# Designing a minibinder against an AsnC family transcriptional regulator

The target was an AsnC family transcriptional regulator: MTETIDATDWAILTELQRDGRVPLTELARRVNLSASATTERVKRLEASGVITGYRAEVDLGKVGYPVLAVVRLRYPGSRHEPLHRLLAERREILECLRTTGDDCYTLKVAAAPMEHLEEVVDQLARFGSTTTSVVYRRTLPARGPAGPPAVRPAAPPNATGGGGPRGRR

The starting binder had 79 residues: SRLIWFRVAVRSVGDLRLELWESDRDDSGRVIGERLDVYEGNSHWHFVAVGDEDEFDFLRDYIRYFYRKFERRRREARR

Backbone model:
């Protein structure tokens, strides 16, 4: 059974996704709660696993990783433990998604020079076929979610204002 | 609509193959798209630039990178 995230919980999540260092007193002010009520909600969201953690965001270019690439790996083997070991060892691999379809893994890789990226890709290519695309720009930087849109119920067949076979015009 | 692509160059040495492609042209006579495919063993690198000067400049840097790699590989193969 999935817990319901109410409107106040979403307001808290939105503020924390904008600034994870916002003081609790300011957060409380922004969401119209007392400090104690805000603390209780934040603690519940953390304990339930809705909030999974807090982390600094880092500009890759400013810290020496000007090359960002997406690698698609088609992994034909049934034993994936050696790949998981490589993922643990190579910090250049920022994200790895196991996907449906012909490309079994999609990886995000950061590197300093192109030769560095080639080293990482060469290791991945030992597992199977790779296709690598270098990122021109991040058109939309990664962001957290908003609440899902409400689903509108379909109008019942008899809800029209027409009435009768031809209805009033 | 879809671009029409024409392969304008192929270079191969060993397991390294470079393919350079150009698209059909716009009304001013400029190619709308440029594409580089690089194949080496199990690896494929795929670069496409369409309608954007910064993307064309970016792609041309990678064309130069892989042509330098190709030339190094060609010199080694001559030994």
């Amino acid at each position: 059974m999935t817990e319901t995230i109410d409107a106040t919980d979403w307001a808290i999540l939105t503020e924390l996704q904008r600034d994870g260092r916002v003081p609790l007193t300011e957060l409380a002010r922004r969401v119209n709660l007392s400090a104690s009520a805000t603390t209780e909600r934040v603690k519940r969201l953390e304990a339930s696993g809705v909030i999974t953690g807090y982390r600094a965001e880092v500009d890759l270019g400013k810290v020496g990783y000007p090359v960002l690439a997406v690698v698609r790996l088609r992994y034909p083997g049934s034993r994936h433990e050696p790949l998981h070991r490589l993922l643990a060892e190579r910090r250049e691999i920022l994200e790895c998604l196991r996907t449906t379809g012909d490309d079994c893994y999609t990886l995000k890789v950061a590197a300093a020079p192109m030769e560095h990226l080639e080293e990482v890709v060469d290791q991945l290519a030992r597992f199977g076929s790779t296709t690598t695309s270098v990122v021109y720009r991040r058109t939309l930087p990664a962001r957290g979610p908003a609440g899902p849109p409400a689903v509108r119920p379909a109008a019942p067949p008899n809800a029209t204002g027409g009435g009768g076979p031809r209805g009033r015009r | 609509s879809r671009l029409i692509w024409f392969r304008v160059a192929v270079r191969s040495v060993g397991d390294l193959r470079l393919e350079l492609w150009e698209s059909d042209r716009d009304d001013s006579g400029r190619v709308i798209g440029e594409r580089l495919d690089v194949y080496e063993g199990n690896s494929h690198w795929h670069f496409v630039a369409v309608g954007d000067e910064d993307e064309f400049d970016f792609l041309r840097d990678y064309i130069r990178y892989f042509y330098r790699k190709f030339e190094r590989r060609r010199r080694e193969a001559r030994r």

All structures were computer models, and effects on binding were predicted from them rather than measured.

## The paired strands and their flanks

Trial 1 combined E40Q, H44V, F58P and L59Q in the binder, and predicted binding dropped. Q40, on the binder's third strand, replaced a like-charge approach to target E118 with a hydrogen bond. V44, on the fourth strand, kept the backbone pairing with target T130 and T132 but lost a hydrogen bond to T131. In the binder's helix, P58 lost the packing against target V134, while Q59 settled against target Y136. Proline may have strained the helix, although its effect was not isolated.

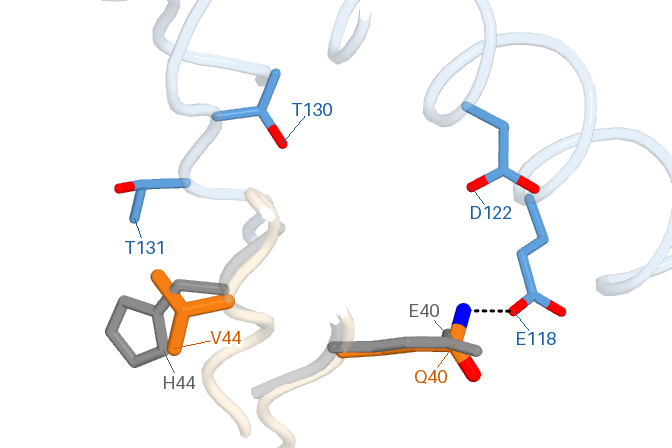
H44V and E40Q near target E118, D122, T130 and T131, with old side chains gray, new ones orange and target residues blue. Each close-up shows one of several predicted models, with close polar atoms joined by dashes; the text follows the consensus of the predictions, so the two can differ.

Trial 2 introduced E40R, H44N, D52G and F58N, and the variant was probably a weaker binder than the running best, still the starting design. R40 formed salt bridges with target E118 and D122. However, N44 lost contact with target T131, G52 gave up the salt bridge to target R137, and N58 left target V134 and only grazed Y136. These losses apparently outweighed the better charge match.

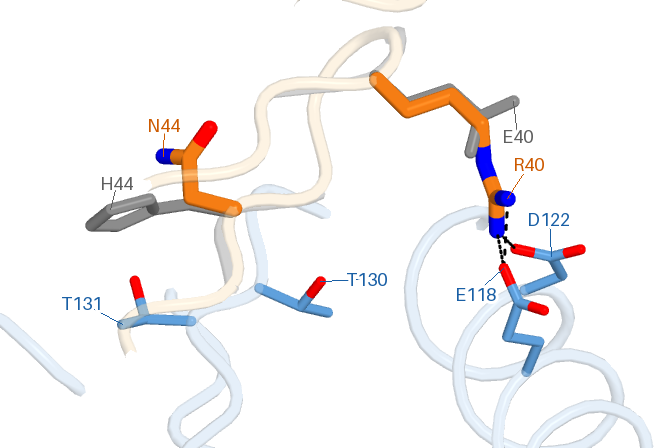
H44N and E40R near target E118, D122, T130 and T131.

Trial 3 tested D52Q alone, and modelled binding held. This loop residue lost its salt bridge to target R137, but binder D54 formed one instead, which may have compensated. The substitution was not kept.

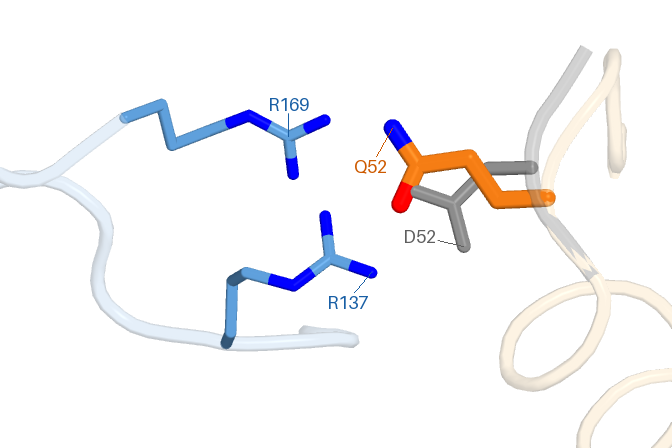
D52Q with target R137 and R169.

In trial 4, the H46E variant looked like a better binder than the running best in the prediction. H46, on the fourth strand, had offered only backbone pairing with target T132. Glutamate preserved this and added a salt bridge to target R72, a hydrogen bond to S133 and packing against T131 and S133. Its carboxylate appeared well suited to the neighboring positive charge and hydroxyl group. H46E was carried forward.

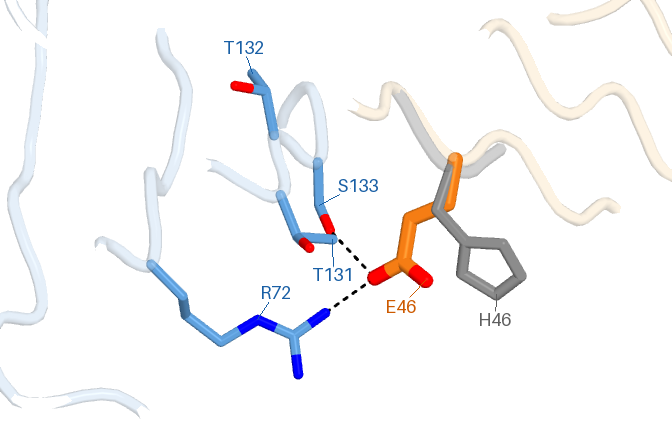
H46E beside target R72, T131, T132 and S133.

Given E46R, A49G, E55A and F58M in trial 5, predicted binding fell. R46 retained only the backbone pairing, as might be expected of a positive side chain near target R72. A55 lost the helix's salt bridge to target R137, although binder D54 gained one. M58 preserved the phenylalanine's contacts, but target Y136 lost its light touch with binder position 49 and its hydrogen bond to the backbone of binder V48.

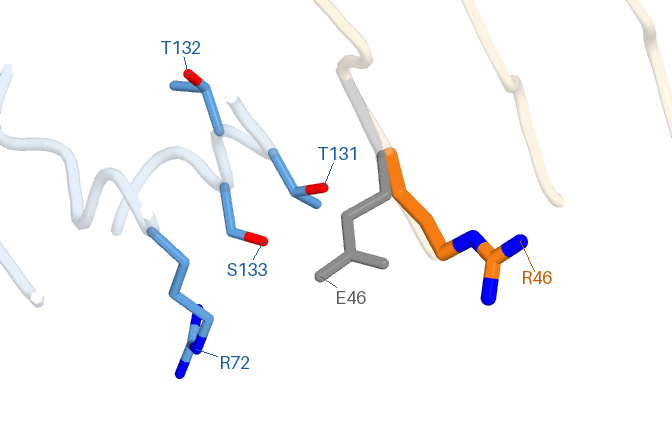
E46R beside target R72, T131, T132 and S133.

Trial 6 combined H44F, V48T and D61F, giving a binder predicted to be about as good as the running best. F44 lay against target T131 as histidine had, and T48 maintained the backbone hydrogen bond to target Y136. Position 61, in the helix, made no lasting contact with either side chain. None of these substitutions was retained at this stage.

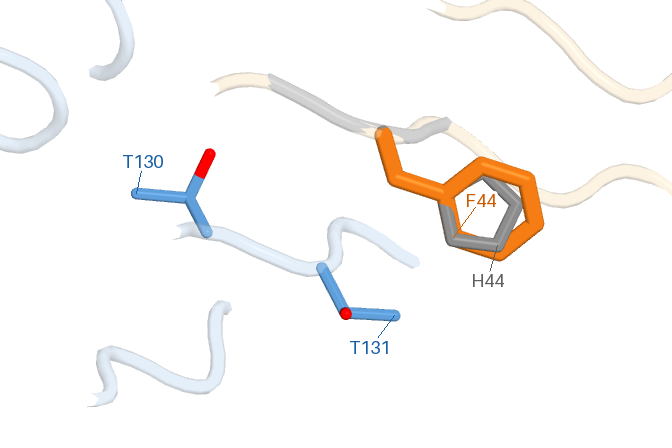
H44F beside target T130 and T131.

Trial 7 isolated H44F, and computed binding worsened greatly. Both rings packed against target T131, and the backbone pairing with T130 and T132 survived, so the contacts did not explain the loss. Comparison with trial 6 suggested that V48T, D61F or both had offset a substantial cost.

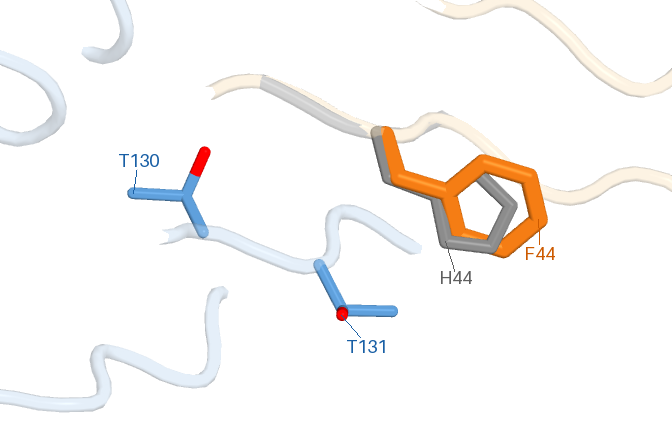
H44F alone, with target T130 and T131.

In trial 8, the modelled E46W variant looked like a far worse binder than the running best. Tryptophan kept the backbone pairing with target T132 but lost the contacts with R72, T131 and S133. A large aromatic ring apparently could not replace a carboxylate on this polar patch, consistent with the limited contacts of histidine and arginine there.

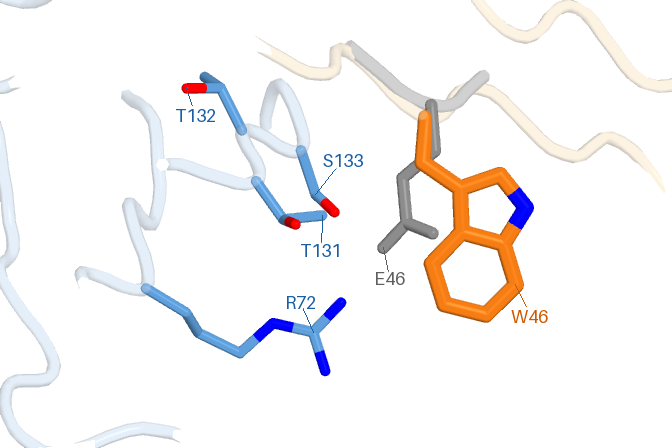
E46W beside target R72, T131, T132 and S133.

## The binder's helix and the adjoining strand

With Y65R in trial 9, predicted binding dropped. Y65, in the binder's helix, had rested against target M114, E115 and E118 and hydrogen-bonded to E118. Arginine formed salt bridges with both glutamates but no longer packed against E118. The ring's fit may have been worth more than the new ion pairs, for which water competes.

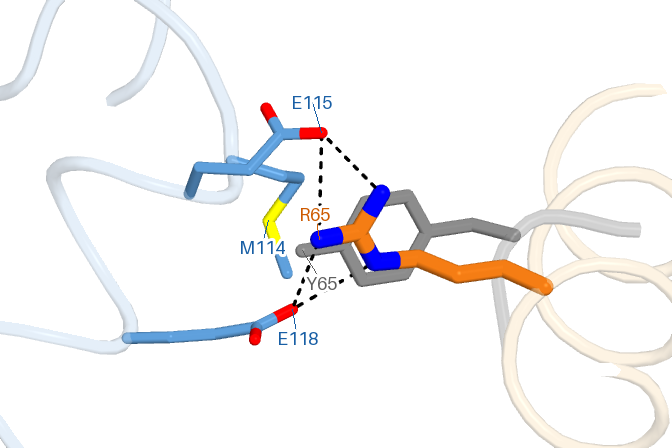
Y65R against target M114, E115 and E118.

Trial 10 brought together H44Y, F47L, F58Y and Y65I, and this variant was probably a much weaker binder than the running best. On the strand, Y44 and L47 kept their predecessors' contacts. In the helix, Y58 lost target V134, and the shorter I65 reached only target M114, leaving E115 and E118. Reduced helix packing was a plausible cause, although trial 7 had shown that a change at position 44 could be costly with its contacts intact.

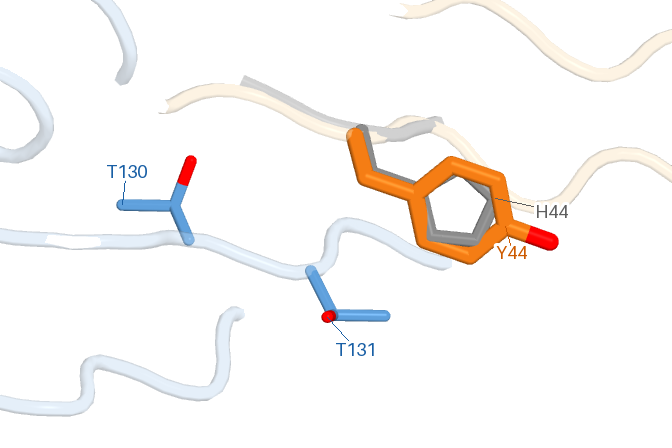
H44Y beside target T130 and T131.

Trial 11 tested H44F, V48T and F58K, and modelled binding improved. Positions 44 and 48 kept their contacts. K58 gave up target V134 but stayed against Y136 and hydrogen-bonded to its backbone, a dual role suited to lysine's hydrocarbon stem and amino tip. Binder W45 now reached target V134, and binder Y65 gained a hydrogen bond to the backbone of target E115. The contrast with trial 6 pointed toward K58, but those variants also differed at position 61. All three substitutions were carried forward.

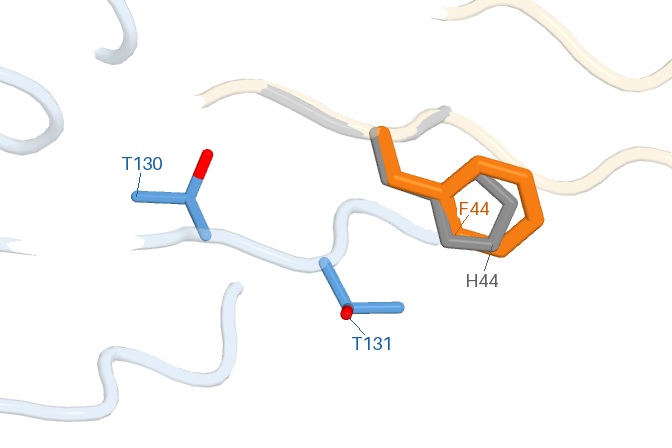
H44F with target T130 and T131.

In trial 12, the V31P, E34Q and D61F variant looked neither better nor worse than the running best in predicted binding. Position 31, in a loop, and position 34, on the third strand, had no stable target contacts before or after. F61 gained packing against target M114 without evident benefit, perhaps because other binder rings already covered that methionine. The running best was unchanged.

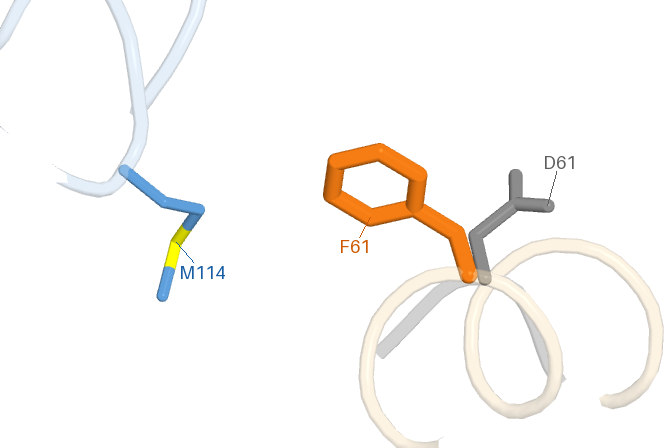
D61F beside target M114.

Given A49E, K58Y, L59Y and K69E in trial 13, predicted binding fell sharply. The variant could not be placed reliably on the target, so its contacts were unknown. Previously, binder positions 49, 58 and 59 had all bordered target Y136, and binder K69 had formed a salt bridge with target E118. Charge reversal beside E118 and crowding around Y136 were both possible causes.

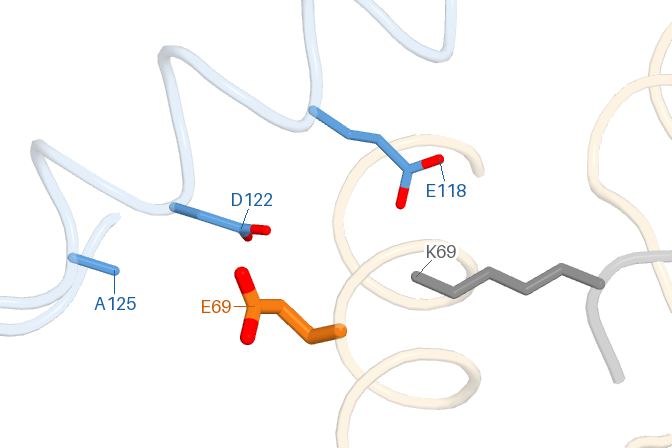
K69E, overlaid on the earlier design's pose, with target E118, D122 and A125.

## The fourth strand and its neighboring loops

Trial 14 combined N42A, D52E and Y65E, and the variant was predicted to be a far weaker binder than the running best. No dependable arrangement of the complex emerged. Loop residue N42 had hydrogen-bonded to the backbone of target A125, and alanine lacked its side-chain amide. E52 conserved the charge that had paired with target R137, whereas E65 put an acid where tyrosine had met target E115 and E118. Repulsion and lost hydrogen bonds may both have contributed.

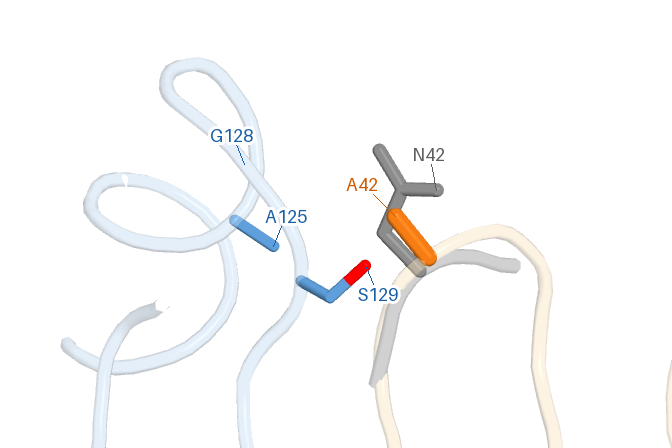
N42A with target A125, G128 and S129.

Trial 15 examined F6R, L18V, S43R and R78A, and computed binding improved. S43, at the start of the fourth strand, had hydrogen-bonded to target T130. The longer arginine reached the target's helix instead, lying against V121 and A125 and forming a salt bridge with D122. Binder N42 also gained contacts with target G128 and S129, while binder W45 lost target V134. Positions 6, 18 and 78 made no persistent contacts, so R43 was the likeliest contributor, though it was not tested alone. All four substitutions were carried forward.

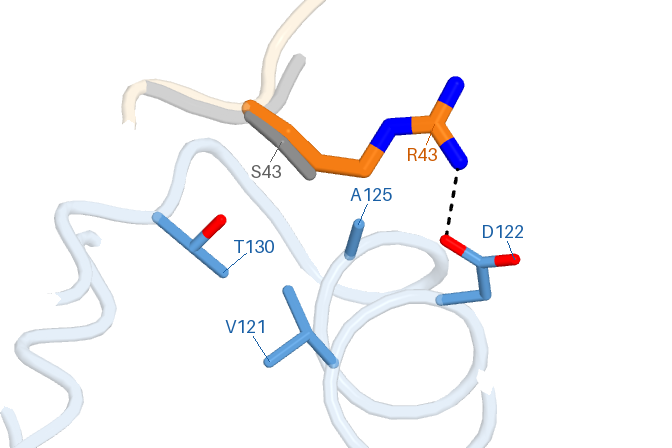
S43R with target V121, D122, A125 and T130.

In trial 16, the F44E, T48G, E55Q and K69Y variant looked like a much worse binder than the running best in the prediction. Its placement was too uncertain to assign contacts. The substitutions removed the charges through which binder E55 and K69 had paired with target R137 and E118, respectively. Glutamate and glycine may also have destabilized the pairing strand, since both favor sheet structure less than the residues they replaced.

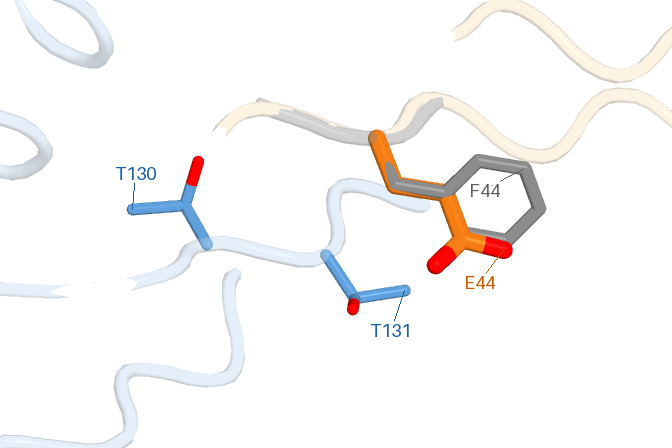
F44E with target T130 and T131.

With E40R, F44M and T48I in trial 17, predicted binding dropped. R40 removed the like charge near target E118 but only brushed E118 and D122, without the salt bridges seen in trial 2. M44 and I48 preserved the existing contacts, while binder R43 lost its packing against target V121. The two arginines may have competed for one acidic patch, but the other substitutions could not be excluded as causes.

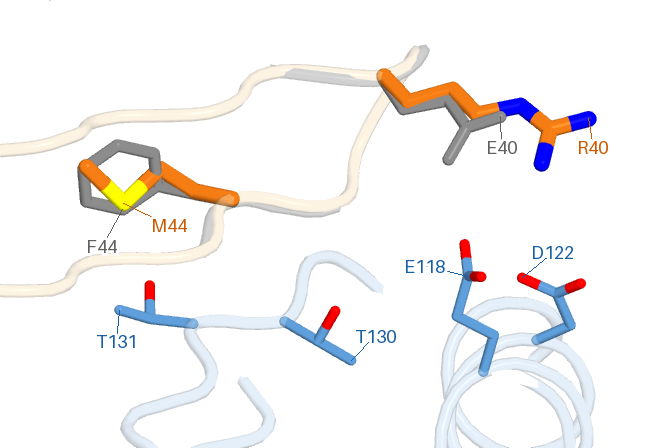
F44M and E40R near target E118, D122, T130 and T131.

## The whole interface

The best design overall came from trial 15 and was predicted to bind far better than the starting design. It carried F6R, L18V, S43R, H44F, H46E, V48T, F58K and R78A.

Its sequence was: SRLIWRRVAVRSVGDLRVELWESDRDDSGRVIGERLDVYEGNRFWEFTAVGDEDEFDKLRDYIRYFYRKFERRRREAAR

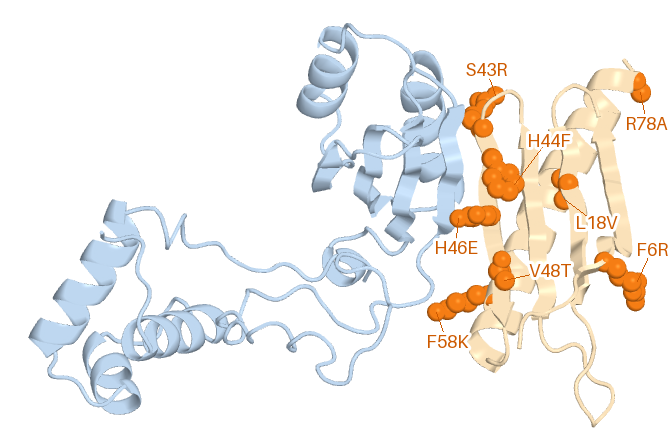
The final complex, with the target pale blue, the binder pale orange and side chains that differ from the start as orange spheres.

The predictions favored a binder whose residues 42 to 46 paired through their backbone with target T130 and T132. The clearest side-chain preference was for glutamate at binder position 46, facing target R72 and S133. Beside this pairing, binder W45, F47, Y62, Y65 and F66 formed an aromatic surface over the region around target M114 and V134. Of these, only Y65 was tested alone, and it was preferred to arginine.

Around that core, the favored design set binder R43 against target D122, binder K69 against target E118, and binder D52 and E55 against target R137, although D52 was replaceable. Binder N42 and K58 supplied hydrogen bonds to the target's backbone. Support for keeping these outer residues came only from combined substitutions.

The predictions disfavored losing the acid at binder position 46, replacing the tyrosine at 65, and combinations that removed the lysine at 69. They also argued against introducing F44 by itself, since it was tolerated only alongside T48 and a further substitution in the binder's helix.